Designing a small binder for a Corynebacterium flavodoxin

Our target is a flavodoxin from Corynebacterium, one of a family of small electron-transfer proteins. The site spans helices and neighbouring strands, where hydrophobic side chains sit among charged ones.

Here is the target sequence: MKALILHESYFGNTKTVAESIAAGISDRGVTTLVTPIADAPDELPEDLDILILGAPTHDRKLPSAASRDKAVAAGGAPTSRGVADWLDQAELPEHLYIAVFDTSTGKNWLSGSAAKRMAKLLGQRKPPLKPILKTFLVSGNEGPLADGELDAARTWGRLLAADARQKHLQNQ

And here is the starting minibinder, 67 residues long: MVEYTPEFLRGLRQFMDELRAMGFGDGKANSEIQDRAMRFVAKYEEAREQGKSPEEALALAQEAARQ

Co-folded model of the target and the binder:
Amino acid sequence: MKALILHESYFGNTKTVAESIAAGISDRGVTTLVTPIADAPDELPEDLDILILGAPTHDRKLPSAASRDKAVAAGGAPTSRGVADWLDQAELPEHLYIAVFDTSTGKNWLSGSAAKRMAKLLGQRKPPLKPILKTFLVSGNEGPLADGELDAARTWGRLLAADARQKHLQNQ
Amino acid sequence: MVEYTPEFLRGLRQFMDELRAMGFGDGKANSEIQDRAMRFVAKYEEAREQGKSPEEALALAQEAARQ
């Protein structure tokens, strides 16, 4: 099985979570690549089994052009595009096991998040796709991650790999 | 690293399906279902690292995740 994790990250928190999720998937013997969204492939290989998208929550949503400019002005790493831009252009194979995650200061997951926005965008496709969602907590926009979140990210990676493998076995 | 048996994989999937059927999470994915499934996985691994059999570890995981 093969996994790809694409992340949009300005202060390293989302990237660090992506790397910890990848470590959890690799713990289960799944080949895993972590790539910044700016470097994402134009076409996904047909043999990709697991796709994971990560972005920080800005103003209860995905980063916008304005919120990206503010992040960069505050010292965040610039990016040529965001996850929303990539999703607008991407062709997604129908068989993919898809999960999305965000990094957020919000504790109330009812408030809106980047993960919920990605799920909405995926659900609007034809055919609609329904991703698995998770939020990881940061203490502030520039971090750090809340205590225990990296361990949780690694456990979540192992969970996703196990669930994807079971789903794959059921379809054969 | 702890080996996942076919029984563990089926038990984990069944647990998540039961949560969806009880109305946890809109559709197939919800952060609450993921948090409970992560406790299931973590408890199984902990029990196996302590030397419990796969069967004992699965039973402990199922019990712990429902609390």

All the structures and binding changes come from a computer model assessing predicted interfaces, and none is measured.

At the start, the binder's N-terminal loop lies against target D27 and R28. Its first helix runs along target L159, A162, D163 and Q166, while its second reaches from target I132 and K134 across to W156 and R158. Each candidate is built on the best design so far, which we'll call the reference.

We begin with Y4I/L9K, in the N-terminal loop and first helix. By the model's reckoning, this is a far weaker binder than the reference. Binder Y4 originally rests on target R28 and A162, and L9 on target A162 and Q166. Now the pose shifts, both replacements meet target L169, and the loop loses its hold on target D27 and R28. The ring and the leucine may together help seat this end of the binder.

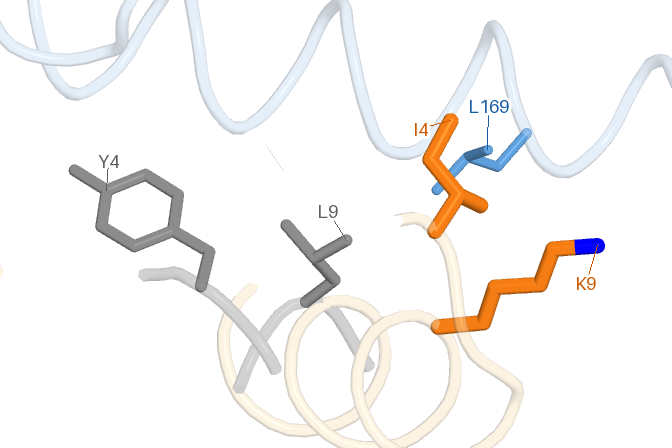
Y4I/L9K beside target L169, with the old binder laid onto the new pose, old side chains in gray, new ones in orange and target residues in blue. Dashes in these pictures mark polar contacts in a single prediction; the description keeps to bonds found in a majority of the models.

M16E/A37L, with a mutation in each helix, is likely to be very detrimental to binding. In the reference, binder M16 lies against target D163, and A37 against target L159. The model cannot place the candidate reliably, so we can only infer that a glutamate repels the aspartate, or that the larger leucine crowds its neighbours.

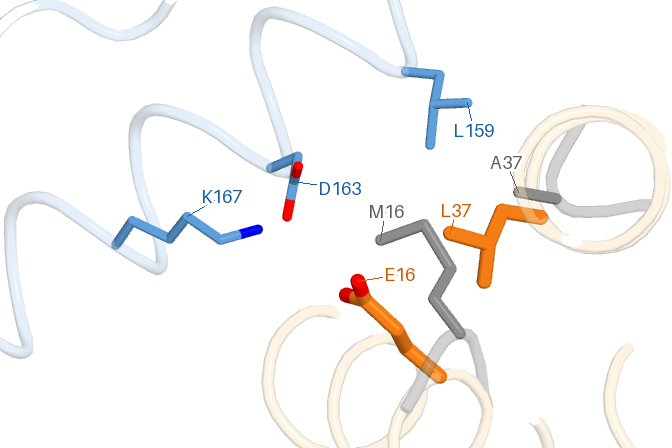
M16E/A37L with target L159, D163 and K167.

For E3D/L9V, our model estimates sharply diminished binding. Binder E3 only grazes target R28, whereas L9 sits against target A162 and Q166. No dependable pose emerges. Valine is shorter than leucine and less comfortable in a helix, which makes it a suspect, although the two mutations aren't tested apart.

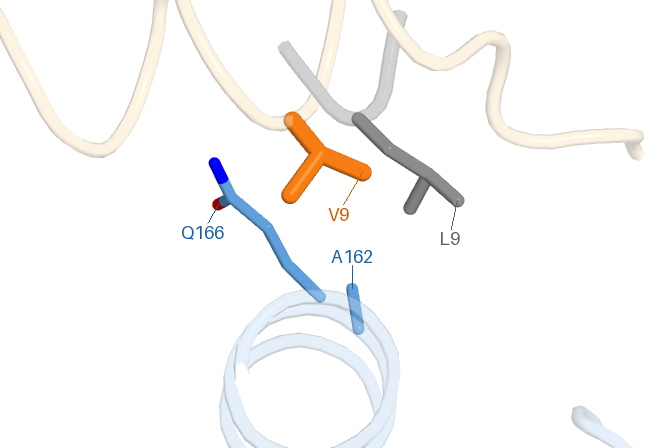
L9V with target A162 and Q166.

Moving to the second helix, we assess Q34Y/D35N, and it is predicted to underperform the reference by a wide margin. Binder Q34 touches target I132 and hydrogen-bonds to target W156, while D35 forms a salt bridge with target K134. The candidate's placement is uncertain. A bulky ring may not fit where the glutamine does, and asparagine has no charge to offer the lysine.

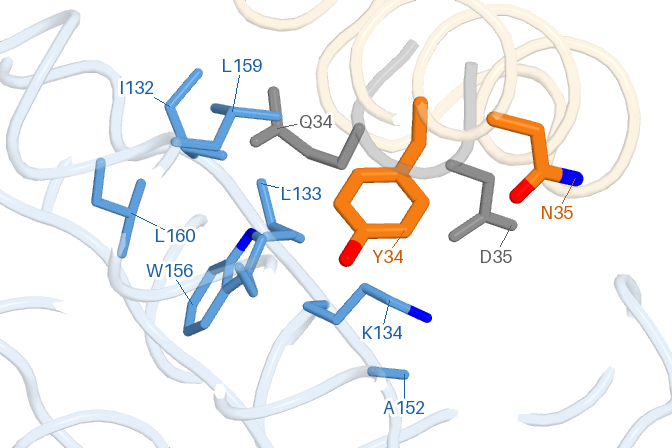
Q34Y/D35N among target residues including I132, K134 and W156.

So here's the deal with A29G/V41E: we expect it to bind much worse. Binder A29 just brushes target L133, but V41 makes a hydrophobic contact with target L159. The model finds no convincing arrangement. Burying a carboxylate against leucine is probably costly, and glycine may also loosen the second helix.

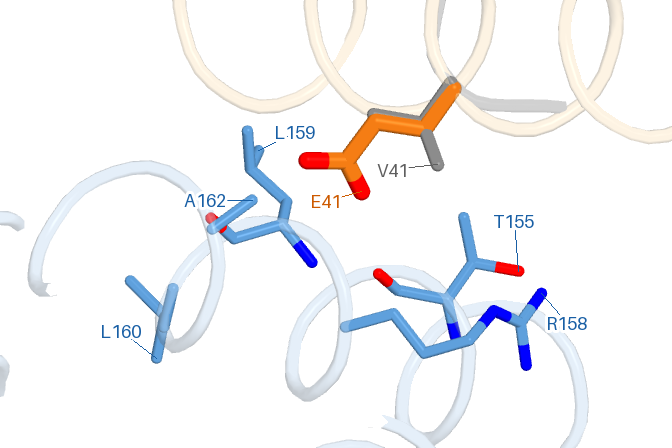
V41E laid onto the reference pose, near target T155, R158 and L159.

Candidate M1D/A37L, set against the target, gives a large loss in predicted affinity. Binder M1 normally leans on target D27, and A37 on target L159. We have no trustworthy new pose, but the aspartate would bring two negative charges together, and the leucine again adds bulk where there may be little room.

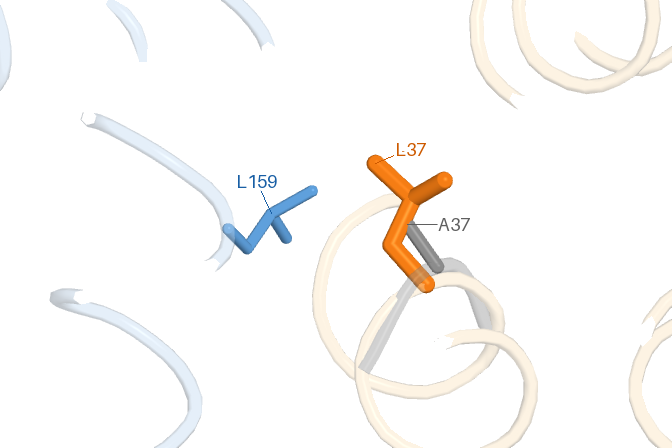
A37L laid onto the reference pose, beside target L159.

Back in the first helix, R10L/L12W is, by the model's reckoning, a much weaker binder. At binder position 10, a marginal contact with target Q166 disappears. At position 12, the leucine touches target L159, and the tryptophan spreads onto A162 and D163 as well. But the pose moves, binder L9 leaves its partners, and binder R13 loses its salt bridge to target D163. The big ring may be levering the helix away, despite new contacts elsewhere.

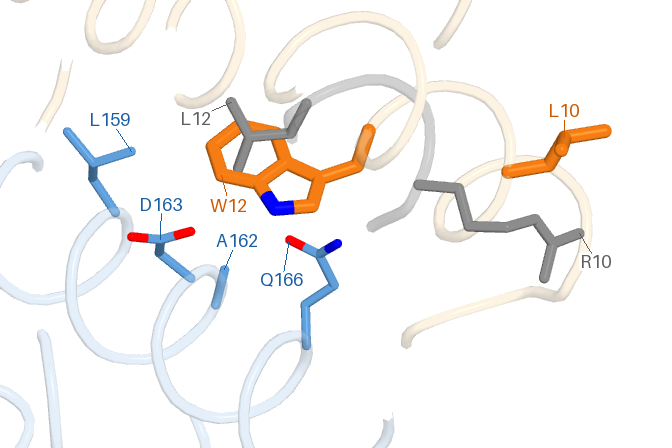
R10L/L12W with target L159, A162, D163 and Q166.

R10Q/E45K is likely to harm binding badly relative to the reference. Binder R10 is peripheral, while E45, in the second helix, forms a salt bridge with target R158. Lysine would put a positive charge beside that arginine. Repulsion is a reasonable guess, though there is no reliable pose to check it against.

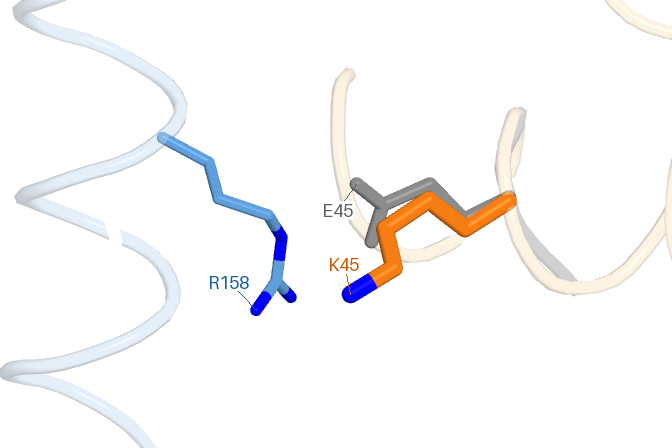
E45K laid onto the reference pose, beside target R158.

Our model estimates that A29M/S31K, early in the second helix, reduces binding. Binder A29 and S31 skim the target strand around L133, and neither replacement keeps a lasting contact. The binder resettles, gaining a hydrogen bond from its Q34 to the backbone of target L133, but giving up its L9 contacts and R13 salt bridge. Perhaps the longer side chains fit awkwardly beside the strand.

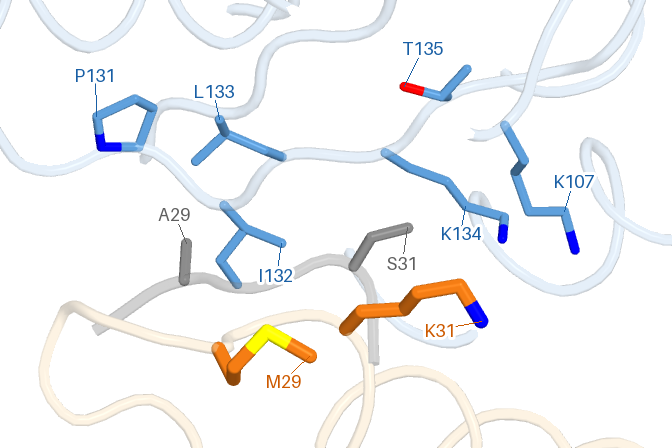
A29M/S31K near target L133, K134 and T135.

Next we assess E3Y/R13Y, and it is predicted to fall far short of the reference. Binder E3 has little contact to lose. Binder R13, though, pairs with the charge of target D163, hydrogen-bonds to its backbone and lies against target Q166. Tyrosine has neither arginine's charge nor its flexibility, which may be why the candidate finds no clear position.

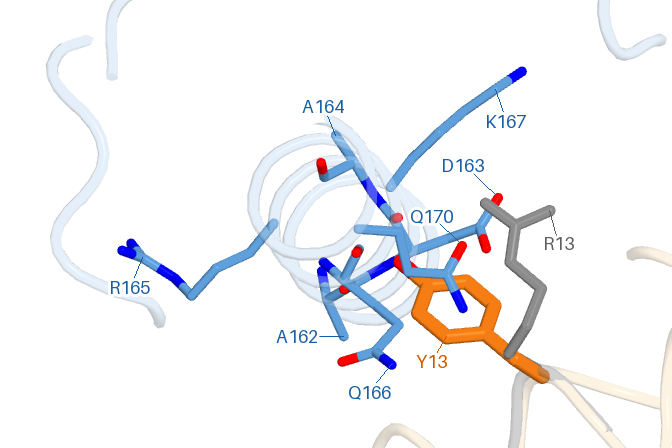
R13Y laid onto the reference pose, near target D163, Q166 and K167.

Here's the story with A29E/E45Q: we expect it to bind much better, and it becomes the reference. Binder E29 has no consistent partner, and Q45 still rests on target R158, without the salt bridge. The pose shifts, so that binder R20 takes over from R13 in pairing with target D163, and binder L9 gains a backbone hydrogen bond to target Q166. The benefit may come from this reseating, since the mutated residues' own contacts don't explain it.

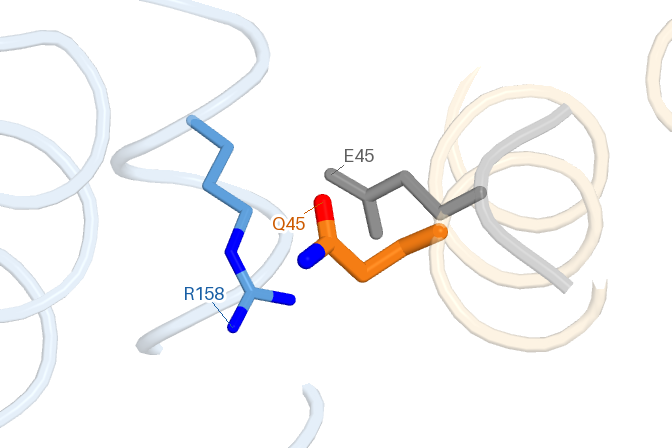
E45Q beside target R158.

Candidate N30Y/Q45D, set against the target, gives a large gain in predicted affinity, and we carry both mutations forward. Binder N30 has no regular contact, but the tyrosine lies against target L133 and hydrogen-bonds to its backbone. Binder D45 restores a salt bridge to target R158, and binder R20 adds a backbone hydrogen bond to target K130. The second helix now appears anchored at two distant points, although we can't divide the credit.

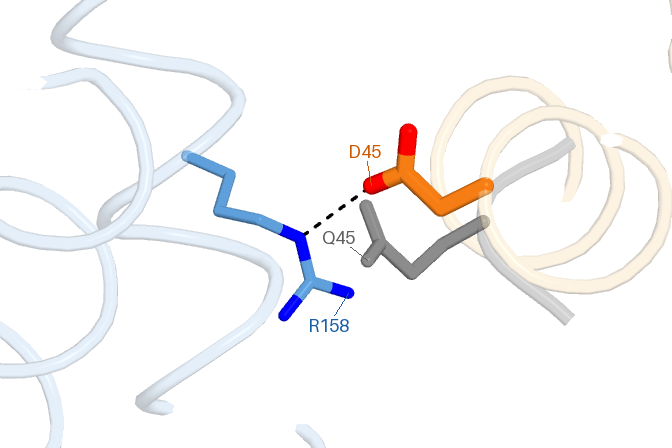
Q45D beside target R158.

By the model's reckoning, F24L/A37L is a far weaker binder than this reference. Binder F24, in the loop between the helices, rests on target A119 and L133, and leucine keeps neither contact. Binder L37 meets target L159 more fully than alanine does, but the neighbouring binder M38 loses touch with that same residue. Both the missing ring and crowding could contribute.

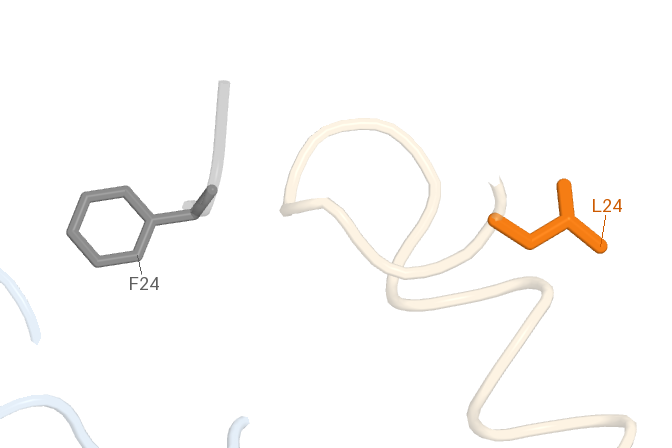
F24L, with the old binder laid onto the new pose and no target residue close enough to be drawn.

Q34R/D35E is likely to be highly detrimental to binding. In the reference, binder Q34 hydrogen-bonds to both target W156 and the backbone of target L133, while binder D35 now hardly reaches target K134. The model can't settle on a pose. Arginine may be too long to reproduce the glutamine's bridging bonds.

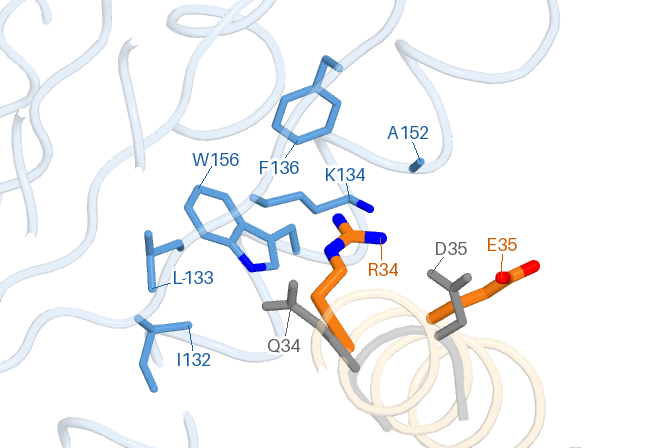
Q34R/D35E laid onto the reference pose, near target L133, K134 and W156.

Our model estimates that G27A/A42E leaves binding about the same, so we keep the reference. Both positions lie in the second helix, at the fringe of the interface. Binder position 27 loses a faint contact with target K116, and position 42 grazes target T155 either way. Binder D45 sits less snugly against target R158 but keeps its salt bridge, which may be enough.

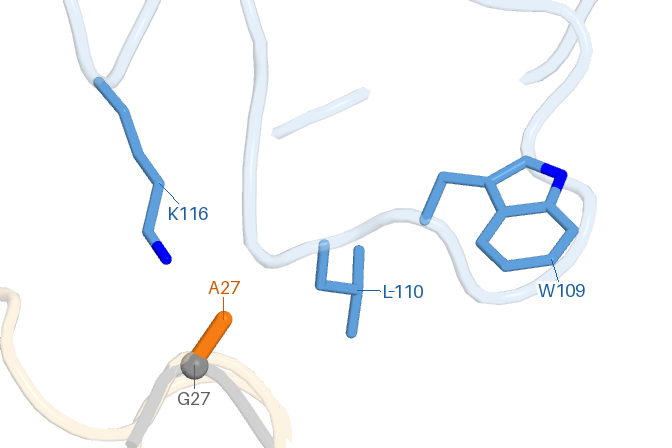
G27A near target W109, L110 and K116.

We assess M16E/A21K, in the first helix, and it is predicted to underperform the reference severely. Binder M16 nestles among target I132, L159 and D163. Glutamate keeps only D163, an unfavourable neighbour of like charge. Binder position 21 loses its slight contact with target K130, and hydrogen bonds from binder L9, R20 and Q34 also go. Both candidates containing M16E fare poorly, which casts suspicion on it without isolating it.

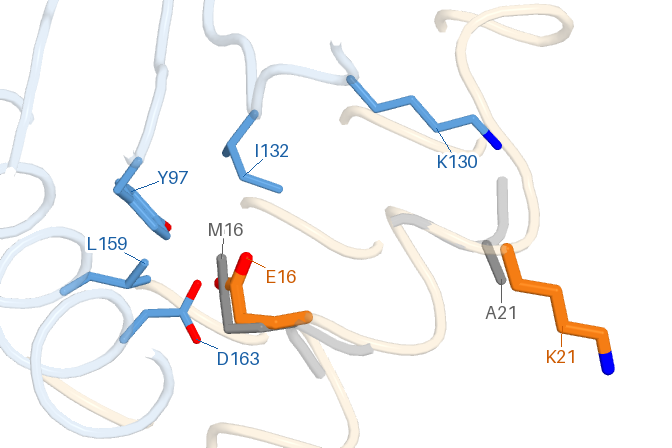
M16E/A21K with target K130, I132, L159 and D163.

The best design overall is therefore A29E/N30Y/E45D relative to the start, with far better predicted binding and a confidently modelled interface.

Here is its sequence: MVEYTPEFLRGLRQFMDELRAMGFGDGKEYSEIQDRAMRFVAKYDEAREQGKSPEEALALAQEAARQ

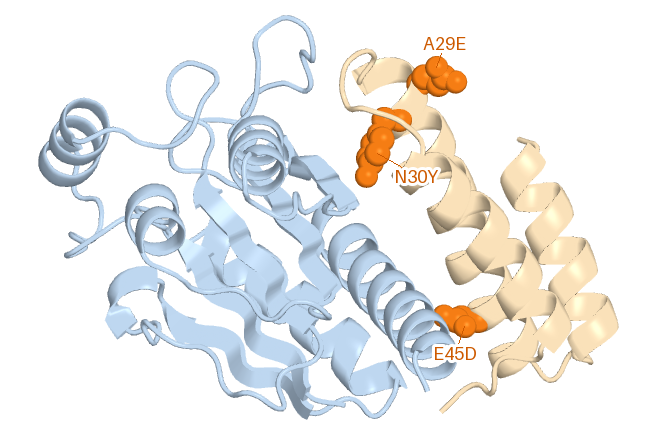
The whole final complex, with the target in pale blue, the binder in pale orange and the side chains that differ from the start as orange spheres.

So what does this target want? The predictions favor a hydrophobic centre of moderately sized side chains, with binder L12, M16, M38 and V41 gathered around target L159 and a small alanine at binder position 37. Beside target L133, they favor aromatic rings at binder positions 24 and 30, and a glutamine at 34 that links the strand's backbone to target W156.

Around that centre, the preferred design pairs binder R20 with target D163 and binder D45 with target R158, though a neutral glutamine also appears workable at 45. Binder L9 and R13 hold target Q166, while binder M1, V2 and Y4 secure the loop by target R28. The predictions argue against acidic residues at binder positions 1, 16 and 41, a positive charge at 45, and extra bulk at 12, 34 and 37. Since every candidate changes two residues, each of these preferences remains an inference.